# Designing a nanobody against a PIN-family toxin from Lautropia

The target, the PIN-family toxin component of a Lautropia toxin-antitoxin system (possibly one domain of it): MKLLLDTQVMKAWLTGATDRLSAETIALLQDPQNERYYSTASIWELSLKEGMGASNVKLNPHQVVTELKEQGFIELSLRAATLWRAFRLSSRIQRDPFDRLLLAQAQQKGLKLLTVDPQMLQHELPEVLAA

The starting binder, a nanobody of 119 residues: QVQLVESGGGLVQAGGSLRLSCGASGTGFRTILTGWYRQASGKQRELVASIIRLGETDYADSVKGRFTISRDNAKNTVYLQMNSLKPEDTAVYYCKAKILIGRIRSDYWGQGTQVTVSS

A model of the two together, with the target as the first chain:
């Protein structure tokens, strides 16, 4: 399986707050047959929230990228085609610009987006997995 | 195999200081989160302080300003500096770590070290 972490799942995994993740999600992330991805959209979201002082857990984005790469996660960059796909998504599915980018990347690259967001999950999209 | 070994406990007078160490032995692992817990006689085990690999620390309210958790990555060791000790700090102190070996995360506990604070 090709797994893309949303920003909150990424933070929970990296901080050890795995009580916020299902046992099924932990098993997926531990399975060596699965490819694990993170998006530069999530890194940008983290950078903005750290700069605005909005996060209870303060993570340095540079250290987050270093740690993700050392754990073997694959980076996804944003492309213009991804931005266009995100722009076309219905606002009924998601309005958050970072989550729209993540969903667009998952659709475009054939990935499964792991999320805890009820707004994203309620639509039962085939590319979205409950974390 | 990873083992956690606590050291630095002992008997100290109120107002004194102790430094606990939690050493992780072995190779090929990454420590994600280390916590110090304590259990006083007849009470439930409680979290005292924690530190994640990415640097963030957290403390129980009862020890804020008196205890400091820190990490030495080169030695795979986490320290708990305990200052201004009180008799109510008397407990067995345990370290717990969430550790990655490859992709597998597991929780490990040390055997505990006794801290006794006399009045």
């Amino acid at each position: 399986m090709k797994l893309l972490l949303d920003t909150q799942v990424m933070k929970a995994w990296l901080t050890g707050a795995t009580d916020r993740l299902s046992a099924e999600t932990i098993a997926l992330l531990q399975d060596p047959q699965n490819e694990r991805y993170y998006s530069t959209a999530s890194i940008w979201e983290l950078s903005l929230k750290e700069g605005m002082g909005a996060s209870n857990v303060k993570l340095n984005p540079h250290q987050v990228v270093t740690e993700l790469k050392e754990q073997g996660f694959i980076e996804l960059s944003l492309r213009a085609a991804t931005l266009w796909r995100a722009f076309r998504l219905s606002s009924r599915i998601q309005r958050d610009p970072f989550d729209r980018l993540l969903l667009a990347q998952a659709q475009q690259k054939g990935l499964k987006l792991l999320t805890v967001d009820p707004q994203m999950l309620q639509h039962e999209l085939p590319e979205v997995l409950a974390a | 195999q990873v083992q956690l070994v606590e050291s630095g406990g002992g008997l100290v007078q109120a107002g004194g200081s102790l430094r606990l160490s939690c050493g992780a032995s072995g190779t090929g692992f990454r420590t994600i989160l280390t916590g110090w817990y304590r259990q006083a006689s007849g009470k439930q085990r409680e979290l005292v302080a924690s530190i994640i690999r990415l640097g963030e620390t957290d403390y129980a309210d009862s020890v804020k300003g008196r205890f400091t958790i820190s990490r030495d990555n080169a030695k795979n060791t986490v320290y708990l500096q305990m200052n201004s000790l009180k008799p109510e700090d008397t407990a067995v102190y345990y370290c717990k770590a969430k550790i990655l070996i490859g992709r597998i995360r597991s929780d490990y506990w040390g055997q505990g070290t006794q801290v006794t604070v006399s009045s």

The site is largely helical, including the target's Trp13 to Thr15, Gln30, and a stretch from Gln63 to Gln71 that bears the acidic Glu67 and Glu70. Loop residues such as Gly16, Asp31, Pro32 and Leu59 lie alongside, with Arg36 on a strand. Numbering runs sequentially along each chain and follows no antibody scheme.

All structures and outcomes here are computed, plausible but untested by experiment. Each step makes one substitution in the working design, the best so far, and is judged against it.

1. What does Ile104Val do in the binder's CDR3? Computed binding is essentially unchanged. Isoleucine rests against the target's Gln30, while valine, one carbon shorter, only grazes it. That contact appears to contribute little, and Ile104 stays.

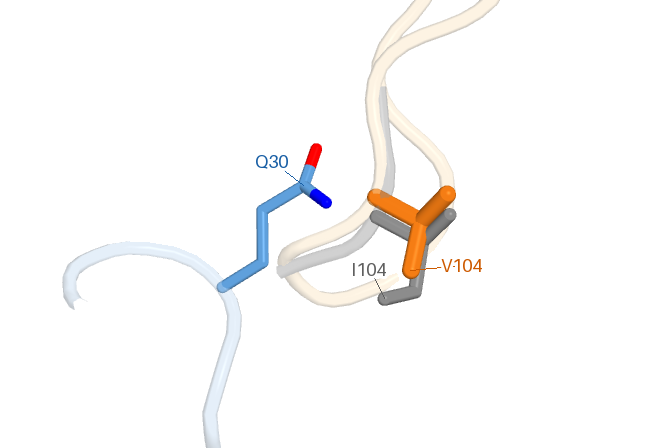
Ile104Val beside the target's Gln30, with the old side chain in gray, the new one in orange and target residues in blue. These views use one predicted model apiece and draw its polar contacts as dashes; the text follows the consensus of the predictions, so the two can differ.

2. How does Leu54Tyr fare in CDR2? It is predicted to bind worse. Leucine lies against the target's Leu59, Gln63 and Glu67, but with tyrosine the binder cannot be placed reliably. The larger ring or its polar hydroxyl may fit poorly here, though there are no dependable new contacts to confirm either idea. Leu54 is kept.

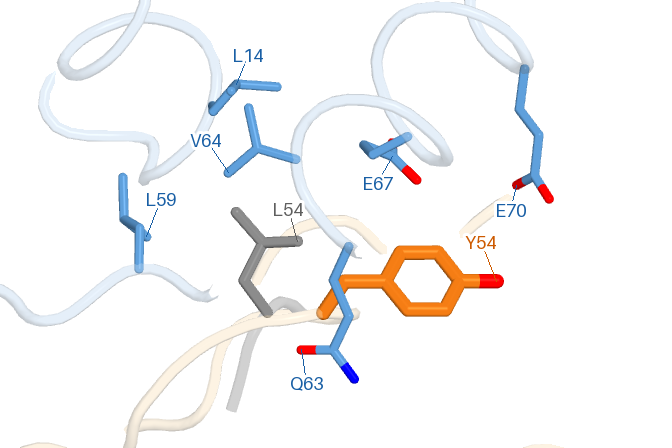
Leu54Tyr with the target's Leu59, Gln63, Val64 and Glu67.

3. What follows from Arg103Trp in CDR3? The substitution is computed to be strongly unfavorable. Arginine stretches along the target's Gln30, Asp31, Pro32 and Arg36, and hydrogen-bonds to the backbone of Asp31 and Asn34. Tryptophan removes a positive charge close to Arg36, but cannot reproduce arginine's array of hydrogen-bond donors. No trustworthy binding arrangement emerges, and Arg103 remains.

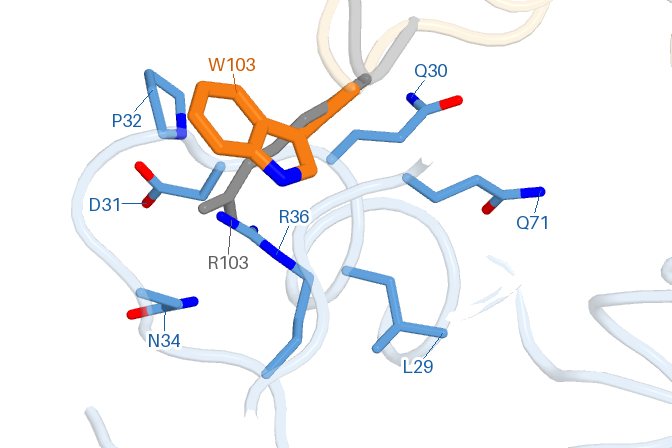
Arg103Trp with the target's Gln30, Asp31, Pro32, Asn34 and Arg36.

4. And Arg103Gln at the same position? It underperforms in silico by a wide margin, leaving the binder's placement uncertain. Glutamine can donate hydrogen bonds, but it is shorter and uncharged, and may not reach the target backbone as arginine does. The substitution is dropped.

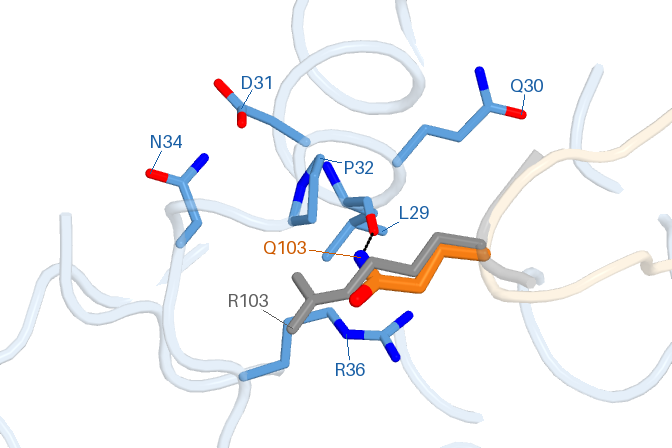
Arg103Gln with the target's Gln30, Asp31, Pro32, Asn34 and Arg36.

5. What about Arg103Phe? Computed binding goes down sharply, and the complex is again poorly defined. A phenyl ring offers a nonpolar surface but no hydrogen-bond donor. In the design as it stands, arginine's bonds to the target's Asp31 and Asn34 may be helping to hold the binder in place, so Arg103 is retained.

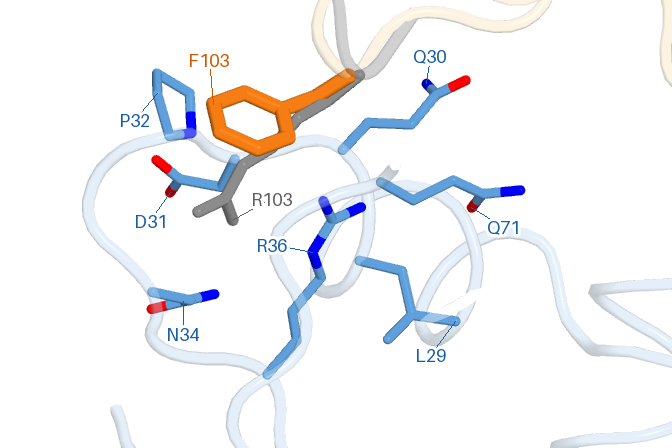
Arg103Phe with the target's Gln30, Asp31, Pro32, Asn34 and Arg36.

6. What happens with Ile52Asn in CDR2? The binder is predicted to bind better. Both side chains touch the target's Thr15, and the gains appear nearby: the binder's Ile32 now meets Thr15, Arg53 lies against Glu67, and Leu54 reaches Val64. Replacing a branched, nonpolar side chain with a compact amide may let the neighboring residues settle closer. Asn52 enters the working design.

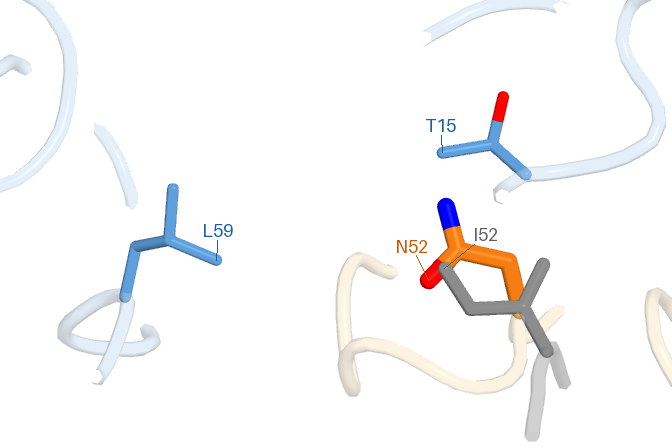
Ile52Asn with the target's Thr15 and Leu59.

7. How does Ile32Thr behave in CDR1? Computed binding holds about level. Isoleucine sits against the target's Thr15, whereas the smaller, polar threonine only brushes Trp13 through Gly16. Elsewhere, the binder's Leu100 shifts from Gln71 to Trp13, Leu54 loses Val64, and Glu56 is no longer close to the similarly charged Glu50 of the target. These gains and losses may cancel, and Ile32 stays.

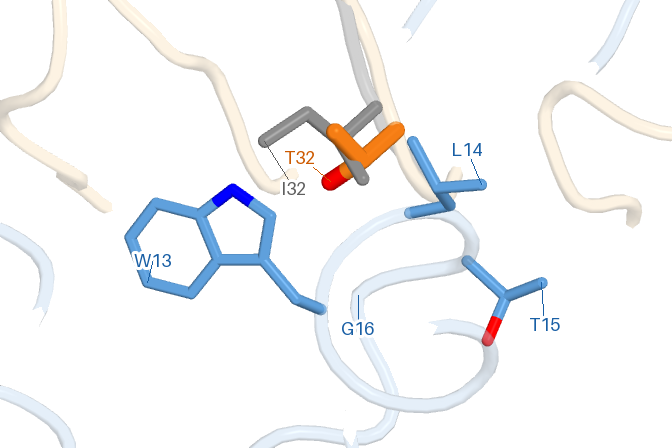
Ile32Thr with the target's Trp13, Leu14, Thr15 and Gly16.

8. What is the effect of Leu54Phe in CDR2? It outperforms the working design in silico. Leucine at this stage touches the target's Thr15, Leu59 and Val64. Phenylalanine keeps these and adds Leu14, Gln63 and Glu67, suggesting that its broad ring fills this partly hydrophobic patch more completely. Phe54 is carried forward. The contrast with tyrosine in step 2 could reflect the hydroxyl, but tyrosine was tried before Asn52 was present, so the comparison is imperfect.

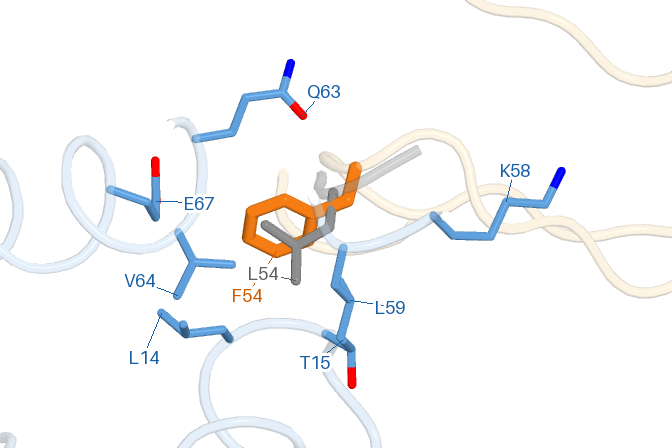
Leu54Phe with the target's Leu14, Thr15, Leu59, Gln63, Val64 and Glu67.

9. Where does Arg30Tyr in CDR1 lead? Computed binding goes down. Arginine forms salt bridges with the target's Glu67 and Glu70 and also lies against Glu70, while neutral tyrosine keeps no consistent contact with the target. This acidic helix face appears to prefer a long, positively charged partner. Arg30 is kept.

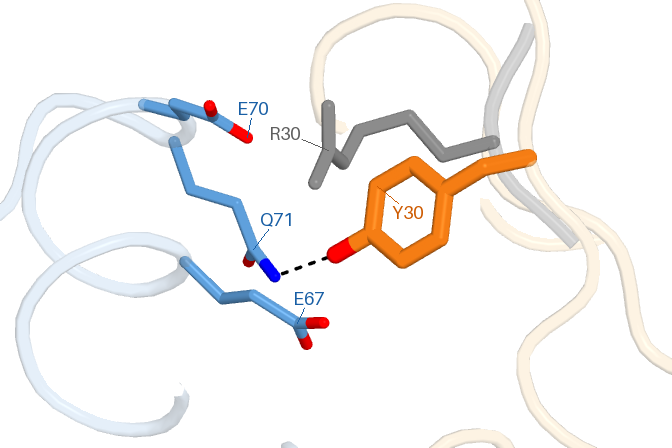
Arg30Tyr with the target's Glu67, Glu70 and Gln71.

10. What does Arg103Pro do in CDR3? It is predicted to bind far worse, and no reliable complex is obtained. Proline has neither arginine's reach along the target's Gln30 to Pro32 nor its donors for the backbone of Asp31 and Asn34. Its ring also restricts the binder's own backbone and may distort the loop. Arg103 remains.

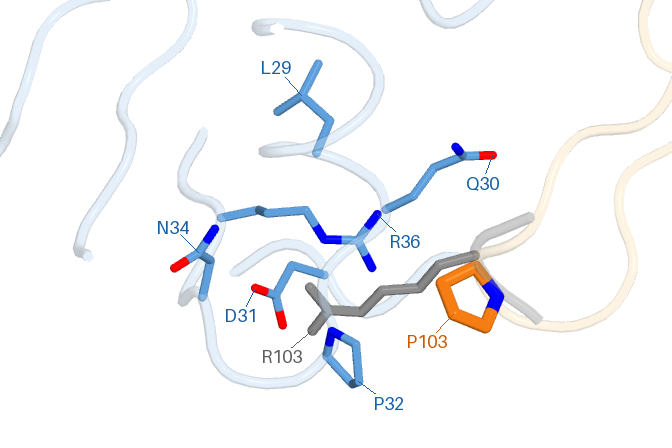
Arg103Pro with the target's Gln30, Asp31, Pro32, Asn34 and Arg36.

11. How does Ile32Val compare in CDR1? It performs about the same in silico. Valine keeps isoleucine's branched, nonpolar character and its contact with the target's Thr15, so the extra carbon seems dispensable. The working design keeps Ile32.

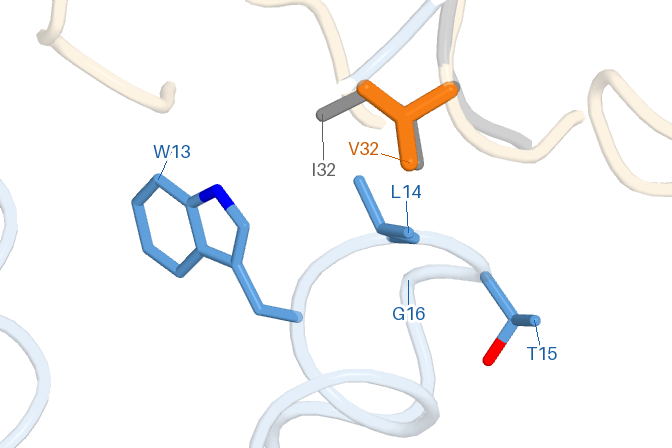
Ile32Val with the target's Trp13, Leu14, Thr15 and Gly16.

12. What comes of Arg105Leu in CDR3? This substitution is computed to be favorable. Both residues lie against the target's Trp13 and hydrogen-bond to Gln30 through their own backbone, so the contacts alone do not explain the gain. One possibility is that leucine offers the indole ring a nonpolar partner without bringing a charge into the interface. Leu105 joins the working design.

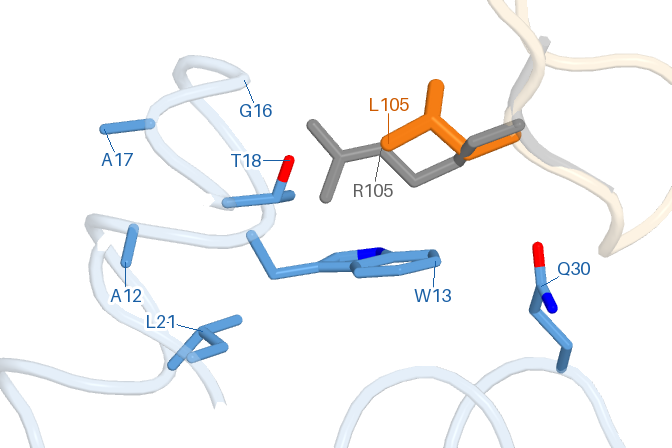
Arg105Leu with the target's Trp13, Thr18 and Gln30.

13. What does Ile32Val do with Leu105 present? Once more, computed binding barely moves. Valine still meets the target's Thr15, although the binder's Arg53 no longer lies as closely against Glu67. Position 32 seems tolerant of modest trimming, and isoleucine stays.

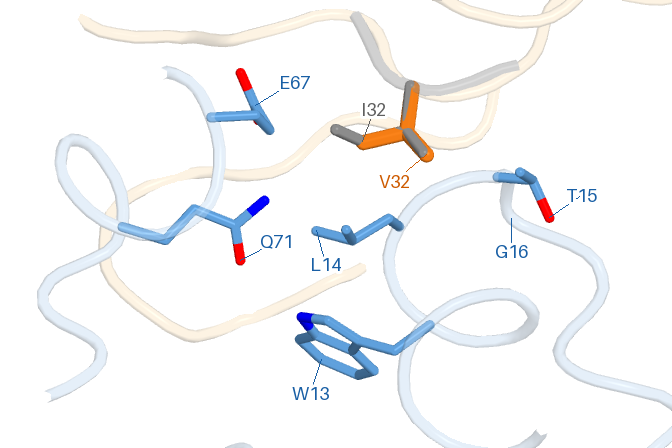
Ile32Val with the target's Trp13, Thr15, Glu67 and Gln71.

14. How does Arg103Trp fare in the current working design? It is predicted to bind about as well as arginine. Tryptophan covers the target's Gln30, Asp31, Pro32 and Arg36, giving up the hydrogen bonds to the backbone but also the like charge beside Arg36. The same substitution was strongly unfavorable in step 3. Asn52, Phe54 and Leu105 have arrived since then and may make the binder less dependent on this position, though none can be credited alone. Arg103 is retained.

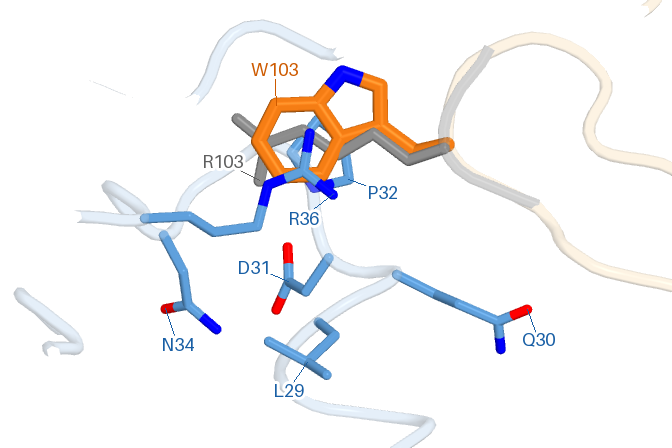
Arg103Trp with the target's Gln30, Asp31, Pro32, Asn34 and Arg36.

15. And what of Arg103Thr? The substitution is computed to be roughly neutral. Threonine gives up arginine's contacts with the target's Asp31, Pro32, Asn34 and Arg36, but touches Gln30 and hydrogen-bonds to its backbone. That so small a residue suffices supports the idea that the rest of the interface now holds the binder in place. Arg103 stays.

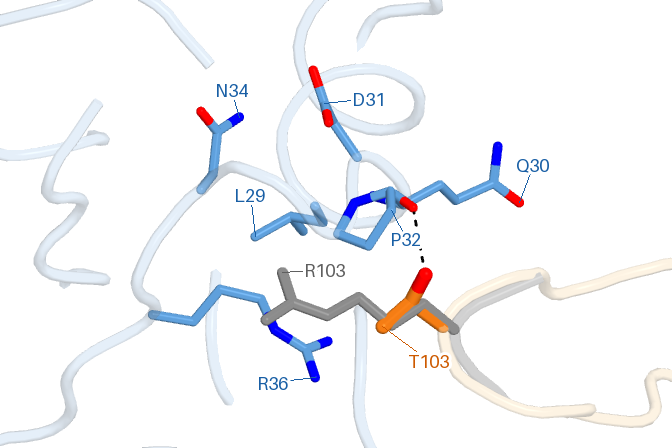
Arg103Thr with the target's Gln30, Asp31, Pro32, Asn34 and Arg36.

The best design overall is the one from step 12, carrying Ile52Asn, Leu54Phe and Arg105Leu. Its interface is modelled with confidence, and it is predicted to bind far better than the starting nanobody.

The final sequence: QVQLVESGGGLVQAGGSLRLSCGASGTGFRTILTGWYRQASGKQRELVASINRFGETDYADSVKGRFTISRDNAKNTVYLQMNSLKPEDTAVYYCKAKILIGRILSDYWGQGTQVTVSS

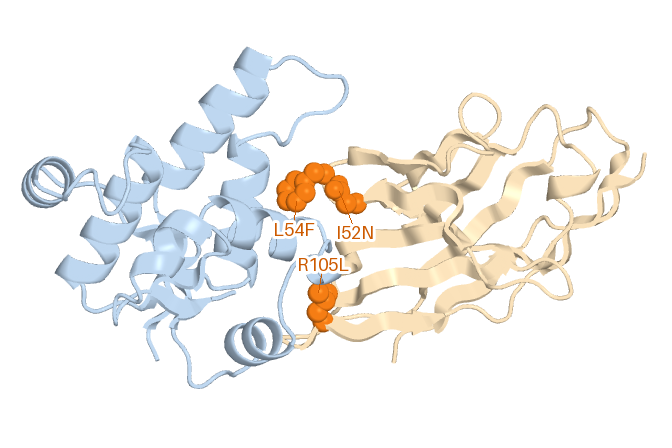
The whole final complex, with the target in pale blue, the binder in pale orange and the side chains that differ from the start as orange spheres.

What does this target want from a binder? The predictions favor positive charge facing the target's Glu67 and Glu70, supplied by the binder's Arg30 and, for Glu67, Arg53. They favor phenylalanine at binder position 54, spread over the patch around the target's Leu14, Leu59 and Val64, with a compact asparagine at 52 beside Thr15. At 105, they prefer nonpolar leucine to arginine against the target's Trp13, with the backbone hydrogen bond to Gln30 preserved.

Binder positions 32 and 104 accept slightly smaller branched side chains without predicted gain. Position 103 depends on context: arginine is the safest choice, and tryptophan and threonine match it in silico in the fully improved design. The predictions argue against tyrosine at 30 and proline at 103. In the starting design they also disfavor tyrosine at 54, and warn against giving up Arg103 before the rest of the interface is secure.